Scientist: The target is the transcription antitermination factor NusB from Alphaproteobacteria: MEEKKVSGYRKKSAARLAAVQVLYTKKMLDLSDEEALTNFQEHFLGKNLGESSAIKPDSAFLRLLVSGVCVRDKQLLELIEPNLIETWKIDRVDPIILNIIKCAVLEFLTFPEVDTPIIISEYLDVTHAFFDKKEVGFVNGILNKIGSIIRPSEEYNVPLN

The starting design is a 63-residue minibinder: SKEVLLQLLKYVYTVAKDKGIRGITKDLLKRIEDFEENLDEYSKEEMREMLREMFDLIAEELQ

The two are predicted to dock like this:
Amino acid sequence: MEEKKVSGYRKKSAARLAAVQVLYTKKMLDLSDEEALTNFQEHFLGKNLGESSAIKPDSAFLRLLVSGVCVRDKQLLELIEPNLIETWKIDRVDPIILNIIKCAVLEFLTFPEVDTPIIISEYLDVTHAFFDKKEVGFVNGILNKIGSIIRPSEEYNVPLN
Amino acid sequence: SKEVLLQLLKYVYTVAKDKGIRGITKDLLKRIEDFEENLDEYSKEEMREMLREMFDLIAEELQ
């Protein structure tokens, strides 16, 4: 019982990490959505003999994230770009960072059943997979900012200072 | 983790090579293998720089 529940949660976390990677390779290699997903699922996941411990992503959720980002790309950029600080301009943001933010913002918009703190925490973990403290701090700041704009009904009691 | 970055590097190399991207050379493979053998000696930033290098090489060829 409890083990199945944890496995499902871990499969969704793995899908978030995978989606960021799929979007990266899609852009890098100029692939269609289907090519990028198929190559990743067949060649990375299906043939990843690194073995045992790798949790396979939730396939449906992975597809929803990748397709959702691609379909809404313009909308996502319009939400992200105004909230970037000067040193992290859109054309200088690492593509992996941008994909992390896009996936998180997509979840803010389209997955109301997942609480904002959970979404942020998940994408900070994804950020930490590829980056260090500075980038994690940057992503934390922008996701809290955009999250409060998209989900004002989930407002945190942010201390006034 | 650096292991996630290493897996991404290897994956990108493999797909690009299979698609015939000529800028993806044996020298890059040897550098990826060096990362794998000496992971503790390299920063995540150094590994991401190789991803950017591959990105630039692939972009040049696809234009």

How does it sit?

Colleague: The binder's first helix runs along target Leu17, Gln21, Thr25 and Phe40. Its third helix covers target Tyr24, Met28 and Leu29, with binder Lys44 and Arg48 hydrogen bonding to the backbone around target Phe130 and Phe131. Every structure and binding effect here is computed, not measured, and may be mistaken.

Scientist: With that as the baseline, does the binder mutation p.Tyr11Trp tighten or loosen the modelled complex?

Colleague: Neither, really. Tyrosine lies against target Thr25, Asn39, Phe40 and Phe44, hydrogen bonding to Phe40's backbone. Tryptophan bonds to Asn39 instead and reaches Gln21 and Val22, apparently an even trade.

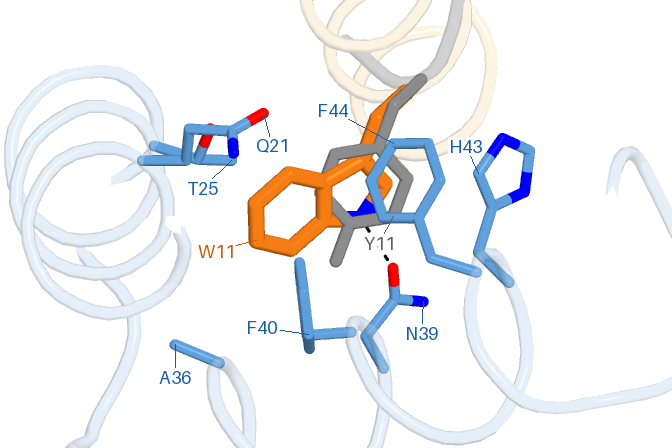
p.Tyr11Trp near target Thr25, Asn39 and Phe40, with the old side chain gray, the new one orange and target residues blue. Each close-up shows one of several predicted models, with close polar atoms joined by dashes; only those that persist from model to model count as bonds in the text.

Scientist: Would p.Arg48Gln, p.Leu51Phe, p.Arg52Tyr and p.Ile58Met together help or hurt?

Colleague: Hurt badly, in the prediction, leaving no reliable placement. The design gives up Arg52's salt bridge to target Asp94 and alters residues touching target Tyr24, Met28 and Phe131. No single mutation can be blamed.

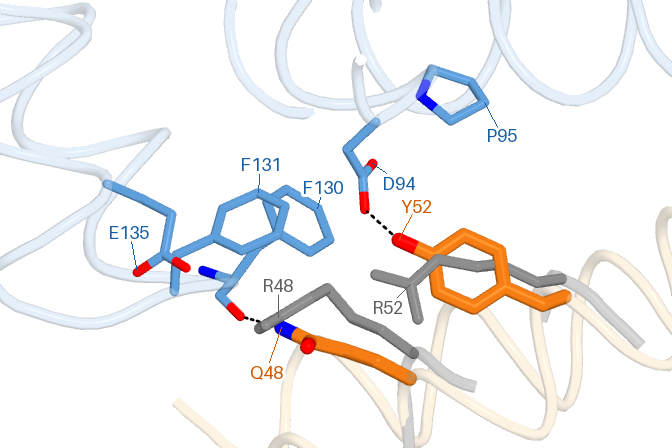
p.Arg48Gln and p.Arg52Tyr near target Asp94, Phe130 and Phe131.

Scientist: Is p.Ser1Ala with p.Tyr11Trp better, worse or a tie?

Colleague: A predicted tie. Tryptophan again bonds to target Asn39. Position 1 loses its backbone hydrogen bond to target Ala129, which therefore seems dispensable.

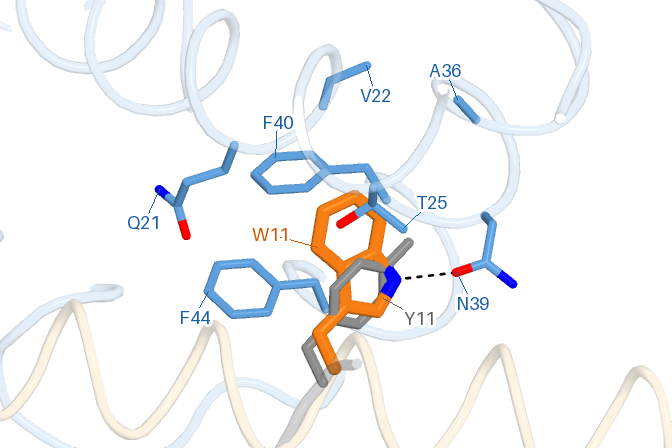
p.Tyr11Trp near target Val22, Asn39 and Phe40.

Scientist: With p.Lys44Glu, p.Arg48Ile, p.Met54Phe and p.Leu62Gly, does binding drop?

Colleague: Yes, predicted binding drops steeply, and the placement becomes uncertain. Glutamate replaces the lysine paired with target Asp132, inviting repulsion. Isoleucine has no side-chain donor for target Phe130's backbone, and glycine cannot cover target Leu29. Any of these could contribute.

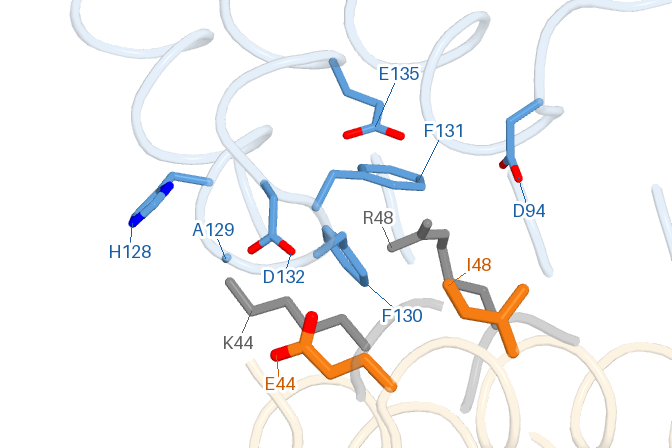
p.Lys44Glu and p.Arg48Ile near target Phe130, Phe131 and Asp132.

Scientist: Is p.Phe55Met affinity-enhancing, affinity-reducing or neutral?

Colleague: Neutral in the model. Methionine keeps target Met28 and exchanges Lys27 for Tyr24 and Pro95, so a ring seems unnecessary here.

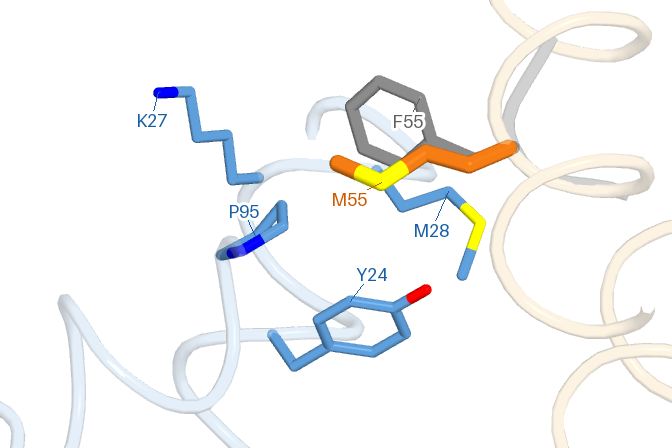
p.Phe55Met near target Tyr24, Lys27, Met28 and Pro95.

Scientist: Is p.Val15Pro an upgrade?

Colleague: No, a predicted downgrade. Proline still touches target Leu29, but binder Tyr11 loses target Phe44. Lacking a backbone amide hydrogen, proline probably strains the first helix.

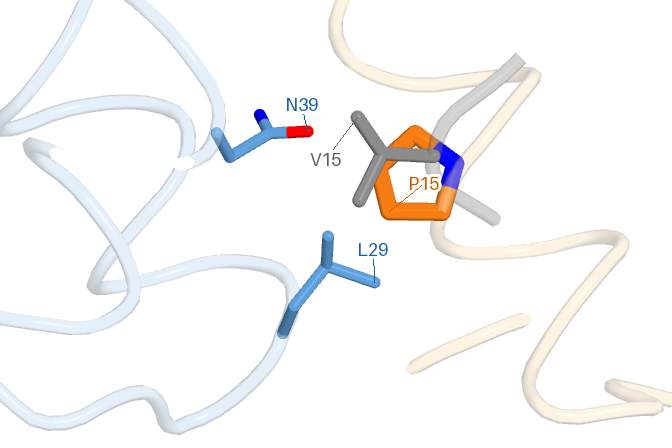
p.Val15Pro near target Leu29 and Asn39.

Scientist: Does p.Lys44Arg tighten or loosen the complex?

Colleague: It loosens the modelled complex. Arginine keeps the salt bridge to target Asp132 and adds a backbone bond to Ala129, but loses lysine's snug contact with Phe131. Its broad, flat tip may fit this spot less well.

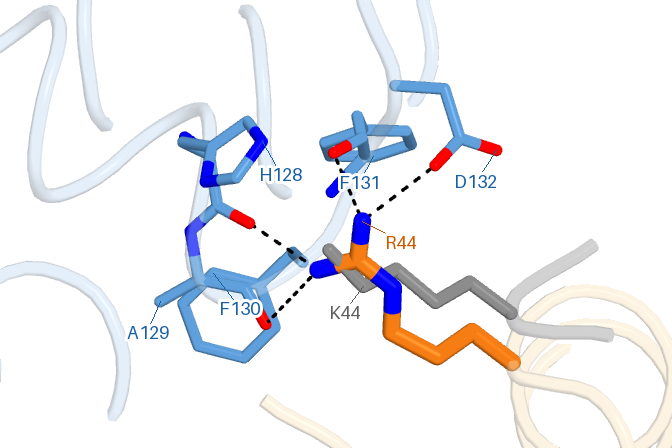
p.Lys44Arg near target His128, Ala129, Phe131 and Asp132.

Scientist: Would p.Tyr11Ile with p.Val15Ala help or hurt?

Colleague: Help greatly, by the prediction, and this becomes the baseline. Isoleucine keeps only target Phe40 from tyrosine's partners, and alanine just brushes target Leu29. Meanwhile binder Gln7 bonds to target Gln21, and binder Val12 and Lys19 meet target Tyr24 and Leu29. Smaller side chains may let the helix settle better, though the credit belongs to the pair.

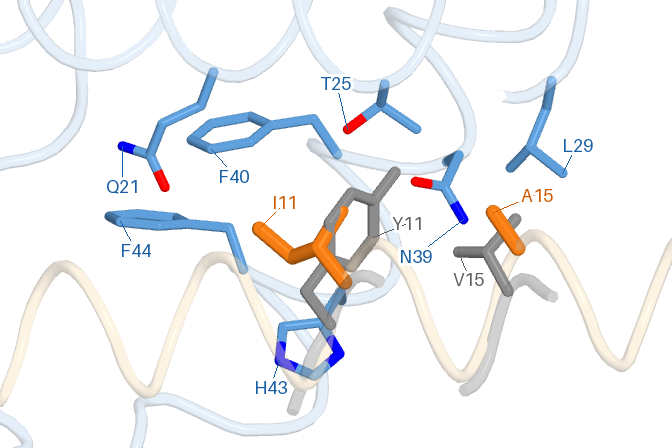
p.Tyr11Ile and p.Val15Ala near target Thr25, Leu29, Asn39 and Phe40.

Scientist: Better, worse or a tie for p.Leu5Arg with p.Leu8Ile?

Colleague: Predicted to be far worse, with no dependable binding position. Both leucines touch target Phe130, and Leu8 also meets target Gln21 and Tyr24. A charge on that greasy patch, or branching closer to the backbone, could spoil the fit.

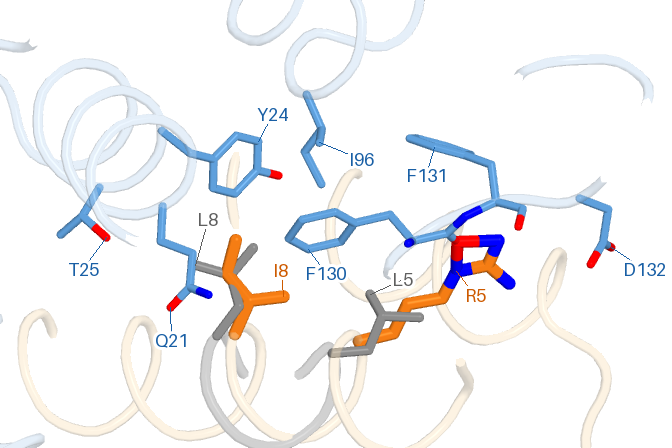
p.Leu8Ile and p.Leu5Arg near target Gln21, Tyr24 and Phe130.

Scientist: Does binding drop with p.Phe55Gln?

Colleague: No, predicted binding climbs, making this the baseline. Glutamine rests against target Met28 just as phenylalanine does, so the contacts don't explain the gain.

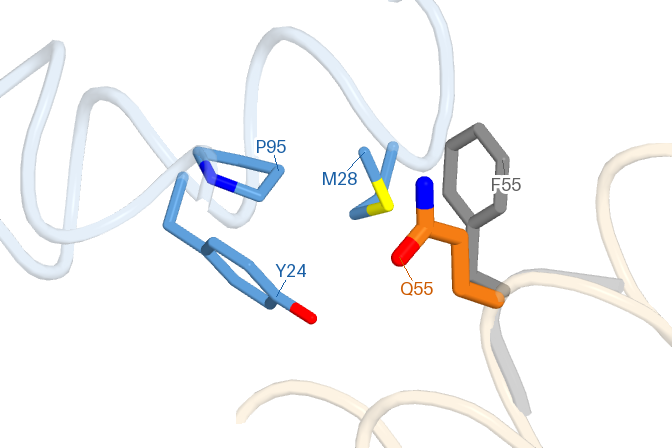
p.Phe55Gln near target Tyr24, Met28 and Pro95.

Scientist: How would you classify p.Lys10Glu, p.Ala15Ile, p.Ala16Ile and p.Arg48Asn together?

Colleague: Strongly affinity-reducing in the model. Asn48 retains arginine's contacts, and Glu10, like lysine, only grazes target His43. Ile16 stays on target Leu29, while Ile15 presses against target Thr25, Leu29, Leu31 and Asn39. The binder shifts and its Val12 loses target Tyr24, perhaps because the added bulk crowds the interface.

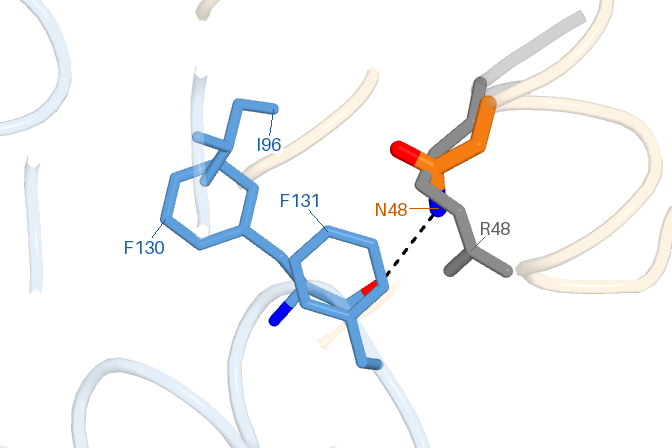
p.Arg48Asn near target Ile96, Phe130 and Phe131.

Scientist: Are p.Val4Ile, p.Leu5Ile, p.Gln7Asp and p.Asp18Lys together an upgrade?

Colleague: Yes, a predicted upgrade, and the new baseline. The isoleucines keep the hydrophobic contacts around target Phe130. Asp7 gives up the bond to target Gln21, while Lys18 forms a salt bridge with target Glu42 where aspartate had no steady partner. Binder Leu8 also reaches target Ile96, and binder Lys10 meets target His43. Charge pairing plausibly helps, but is not tested alone.

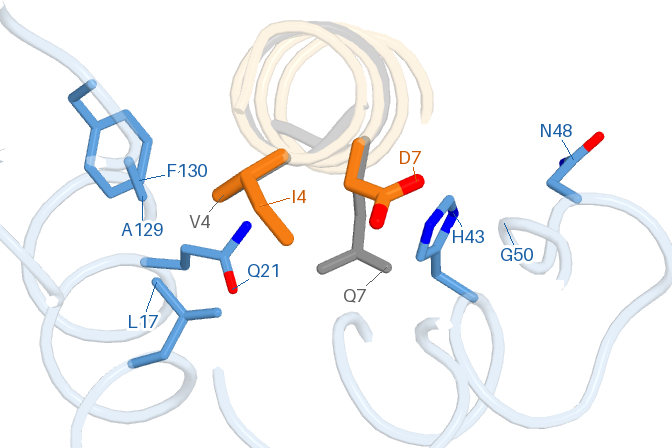
p.Val4Ile and p.Gln7Asp near target Leu17, Gln21, His43 and Phe130.

Scientist: Does p.Gln55Met tighten or loosen things?

Colleague: Neither; the modelled complex is about as tight, so glutamine stays. Methionine keeps target Met28 and adds Pro95, again without evident benefit.

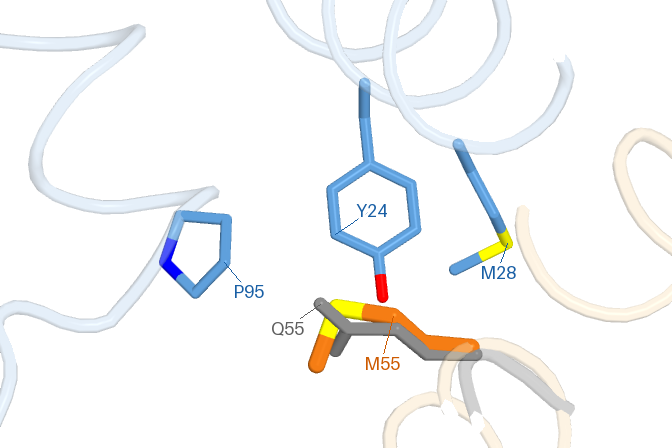
p.Gln55Met near target Tyr24, Met28 and Pro95.

Scientist: Would p.Asp7Leu with p.Val12Tyr help or hurt?

Colleague: Hurt considerably, the model says. Leu7, like aspartate, hardly engages the target. Tyr12 spreads beyond valine's partners, target Tyr24 and Met28, onto Thr25 and Leu29. Binder Lys10, Lys19 and Lys44 each lose contact somewhere, suggesting that the ring may wedge the surfaces out of alignment.

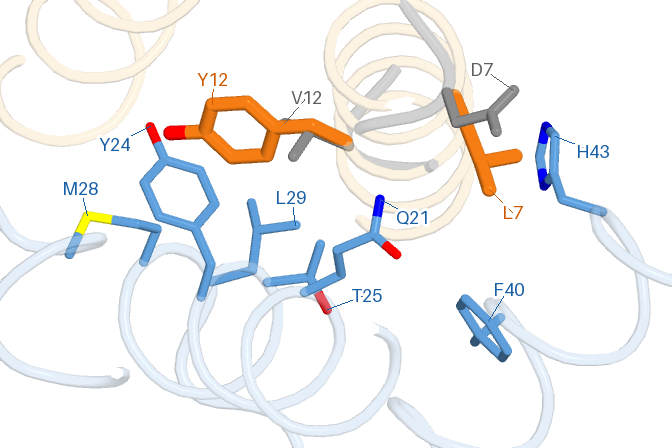
p.Val12Tyr and p.Asp7Leu near target Gln21, Tyr24, Thr25 and Met28.

Scientist: Better, worse or a tie for p.Ile5Phe, p.Lys10Ser, p.Leu51Tyr and p.Arg52Val?

Colleague: Much worse, as predicted. Tyr51 adds a hydrogen bond to target Asp94, but Val52 forfeits the salt bridge there, and Ser10 scarcely reaches target His43. Phe5 stays on target Phe130 while binder Leu8 loses it. Lost charge pairing and crowding are both plausible causes.

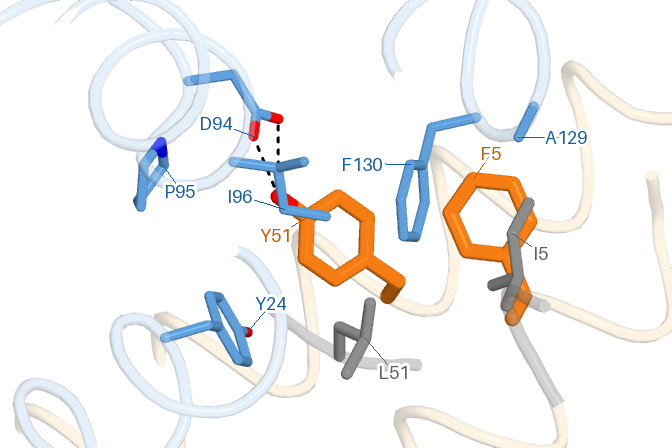
p.Leu51Tyr and p.Ile5Phe near target Tyr24, Asp94, Ile96 and Phe130.

Scientist: Does binding drop with p.Ile5Thr, p.Ile11Asp, p.Lys44Arg and p.Arg48Glu?

Colleague: Yes, it is predicted to drop sharply. Thr5 nearly lets go of target Phe130. Asp11 hydrogen bonds to target Thr25 and Asn39 but leaves Phe40. Arg44 lacks the bridge to target Asp132, and Glu48 puts negative charge beside target Asp94. Both hydrophobic cover and charge matching appear to suffer.

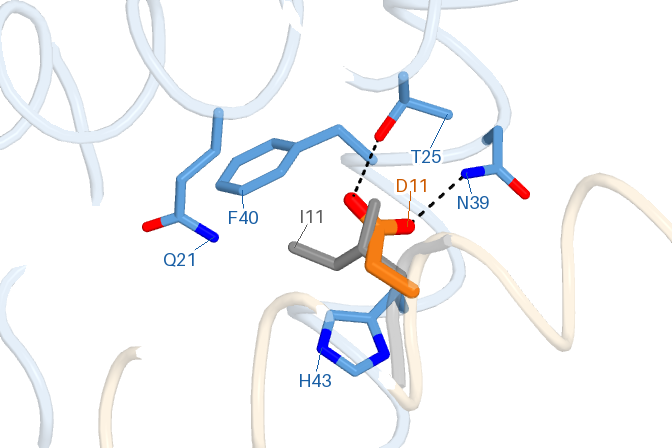
p.Ile11Asp near target Thr25, Asn39, Phe40 and His43.

Scientist: How would you classify p.Ile11Gly, p.Lys18Gln, p.Lys19Leu and p.Leu51Lys?

Colleague: Heavily affinity-reducing, by the computation. Gly11 vacates target Thr25 and Phe40, Gln18 loses the bridge to target Glu42, and Leu19 cannot replace lysine's bonds to the backbone of target Leu29 and Asp30. New salt bridges, including Lys51 to target Asp94, apparently don't compensate.

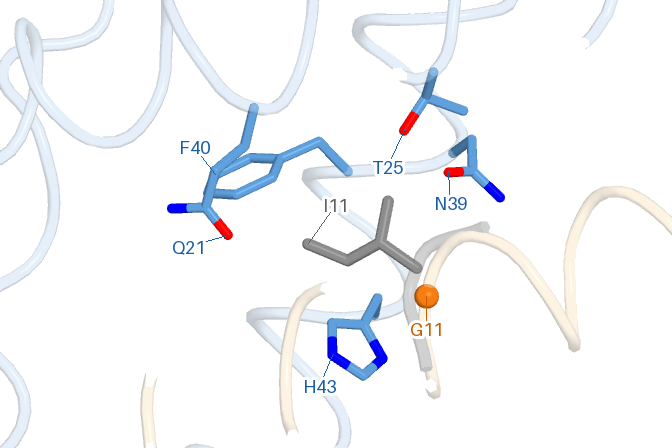
p.Ile11Gly near target Thr25, Asn39, Phe40 and His43.

Scientist: Is combining p.Lys10Arg, p.Ala15Pro, p.Lys18Phe and p.Arg48Met an upgrade?

Colleague: No, a large predicted downgrade, without a trustworthy placement. Proline again interrupts the first helix, Phe18 cannot pair with target Glu42, and Met48 cannot supply arginine's bond to target Phe130's backbone. Their separate effects are unknown.

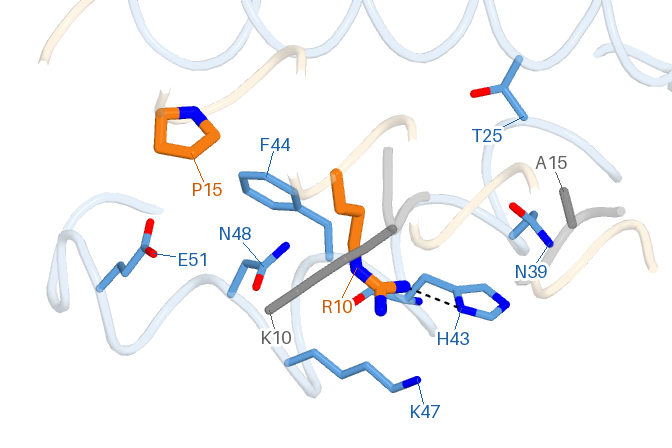
p.Lys10Arg and p.Ala15Pro near target Thr25, Asn39 and His43.

Scientist: Do p.Ile4Thr, p.Ile21Lys, p.Met50Phe and p.Gln55Ala tighten or loosen the complex?

Colleague: They loosen it in the model. Thr4 keeps target Leu17, Ala129 and Phe130 but is more polar, and binder Lys21 loses isoleucine's contact with target Leu29. Ala55 still touches target Met28, while position 50 has no steady partner either way. Weaker hydrophobic contact may be responsible.

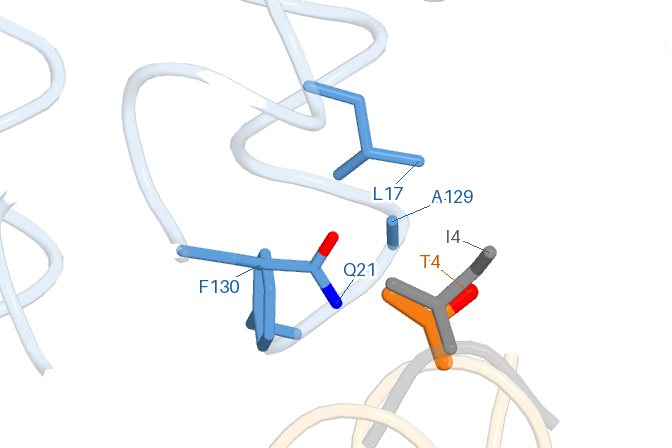
p.Ile4Thr near target Leu17, Ala129 and Phe130.

Scientist: Which design comes out best overall?

Colleague: The one carrying p.Val4Ile, p.Leu5Ile, p.Gln7Asp, p.Tyr11Ile, p.Val15Ala, p.Asp18Lys and p.Phe55Gln. It is predicted to bind far better than the start, with a confidently modelled interface: SKEIILDLLKIVYTAAKKKGIRGITKDLLKRIEDFEENLDEYSKEEMREMLREMQDLIAEELQ

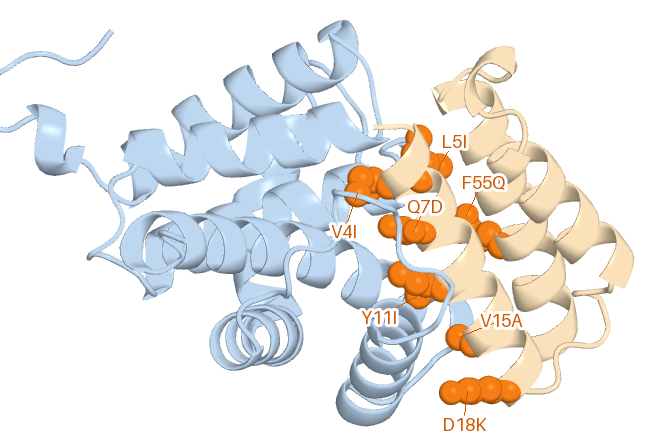
The final complex, with the target pale blue, the binder pale orange and side chains that differ from the start as orange spheres.

Scientist: So what does this target want from a binder?

Colleague: The predictions favor moderately sized hydrophobic side chains along the first helix: Ile4, Ile5 and Leu8 around target Phe130, Ile11 against target Thr25 and Phe40, and Val12 against target Tyr24 and Met28, with a small alanine at binder position 15. Binder Leu51, Ile58 and Leu62 cover target Tyr24, Met28 and Leu29. At binder position 55, glutamine beats phenylalanine and ties with methionine.

Around that core they favor positive charges: binder Lys18, Lys44 and Arg52 opposite target Glu42, Asp132 and Asp94, with binder Lys19 and Arg48 bonding to the target's backbone. They disfavor proline at binder position 15 and arginine at 44. Less certainly, since these mutations come in groups, they disfavor bulk at 12 and 15, polar residues on the hydrophobic patches, and acids facing the target's acids. Extra contacts alone do not make a better design.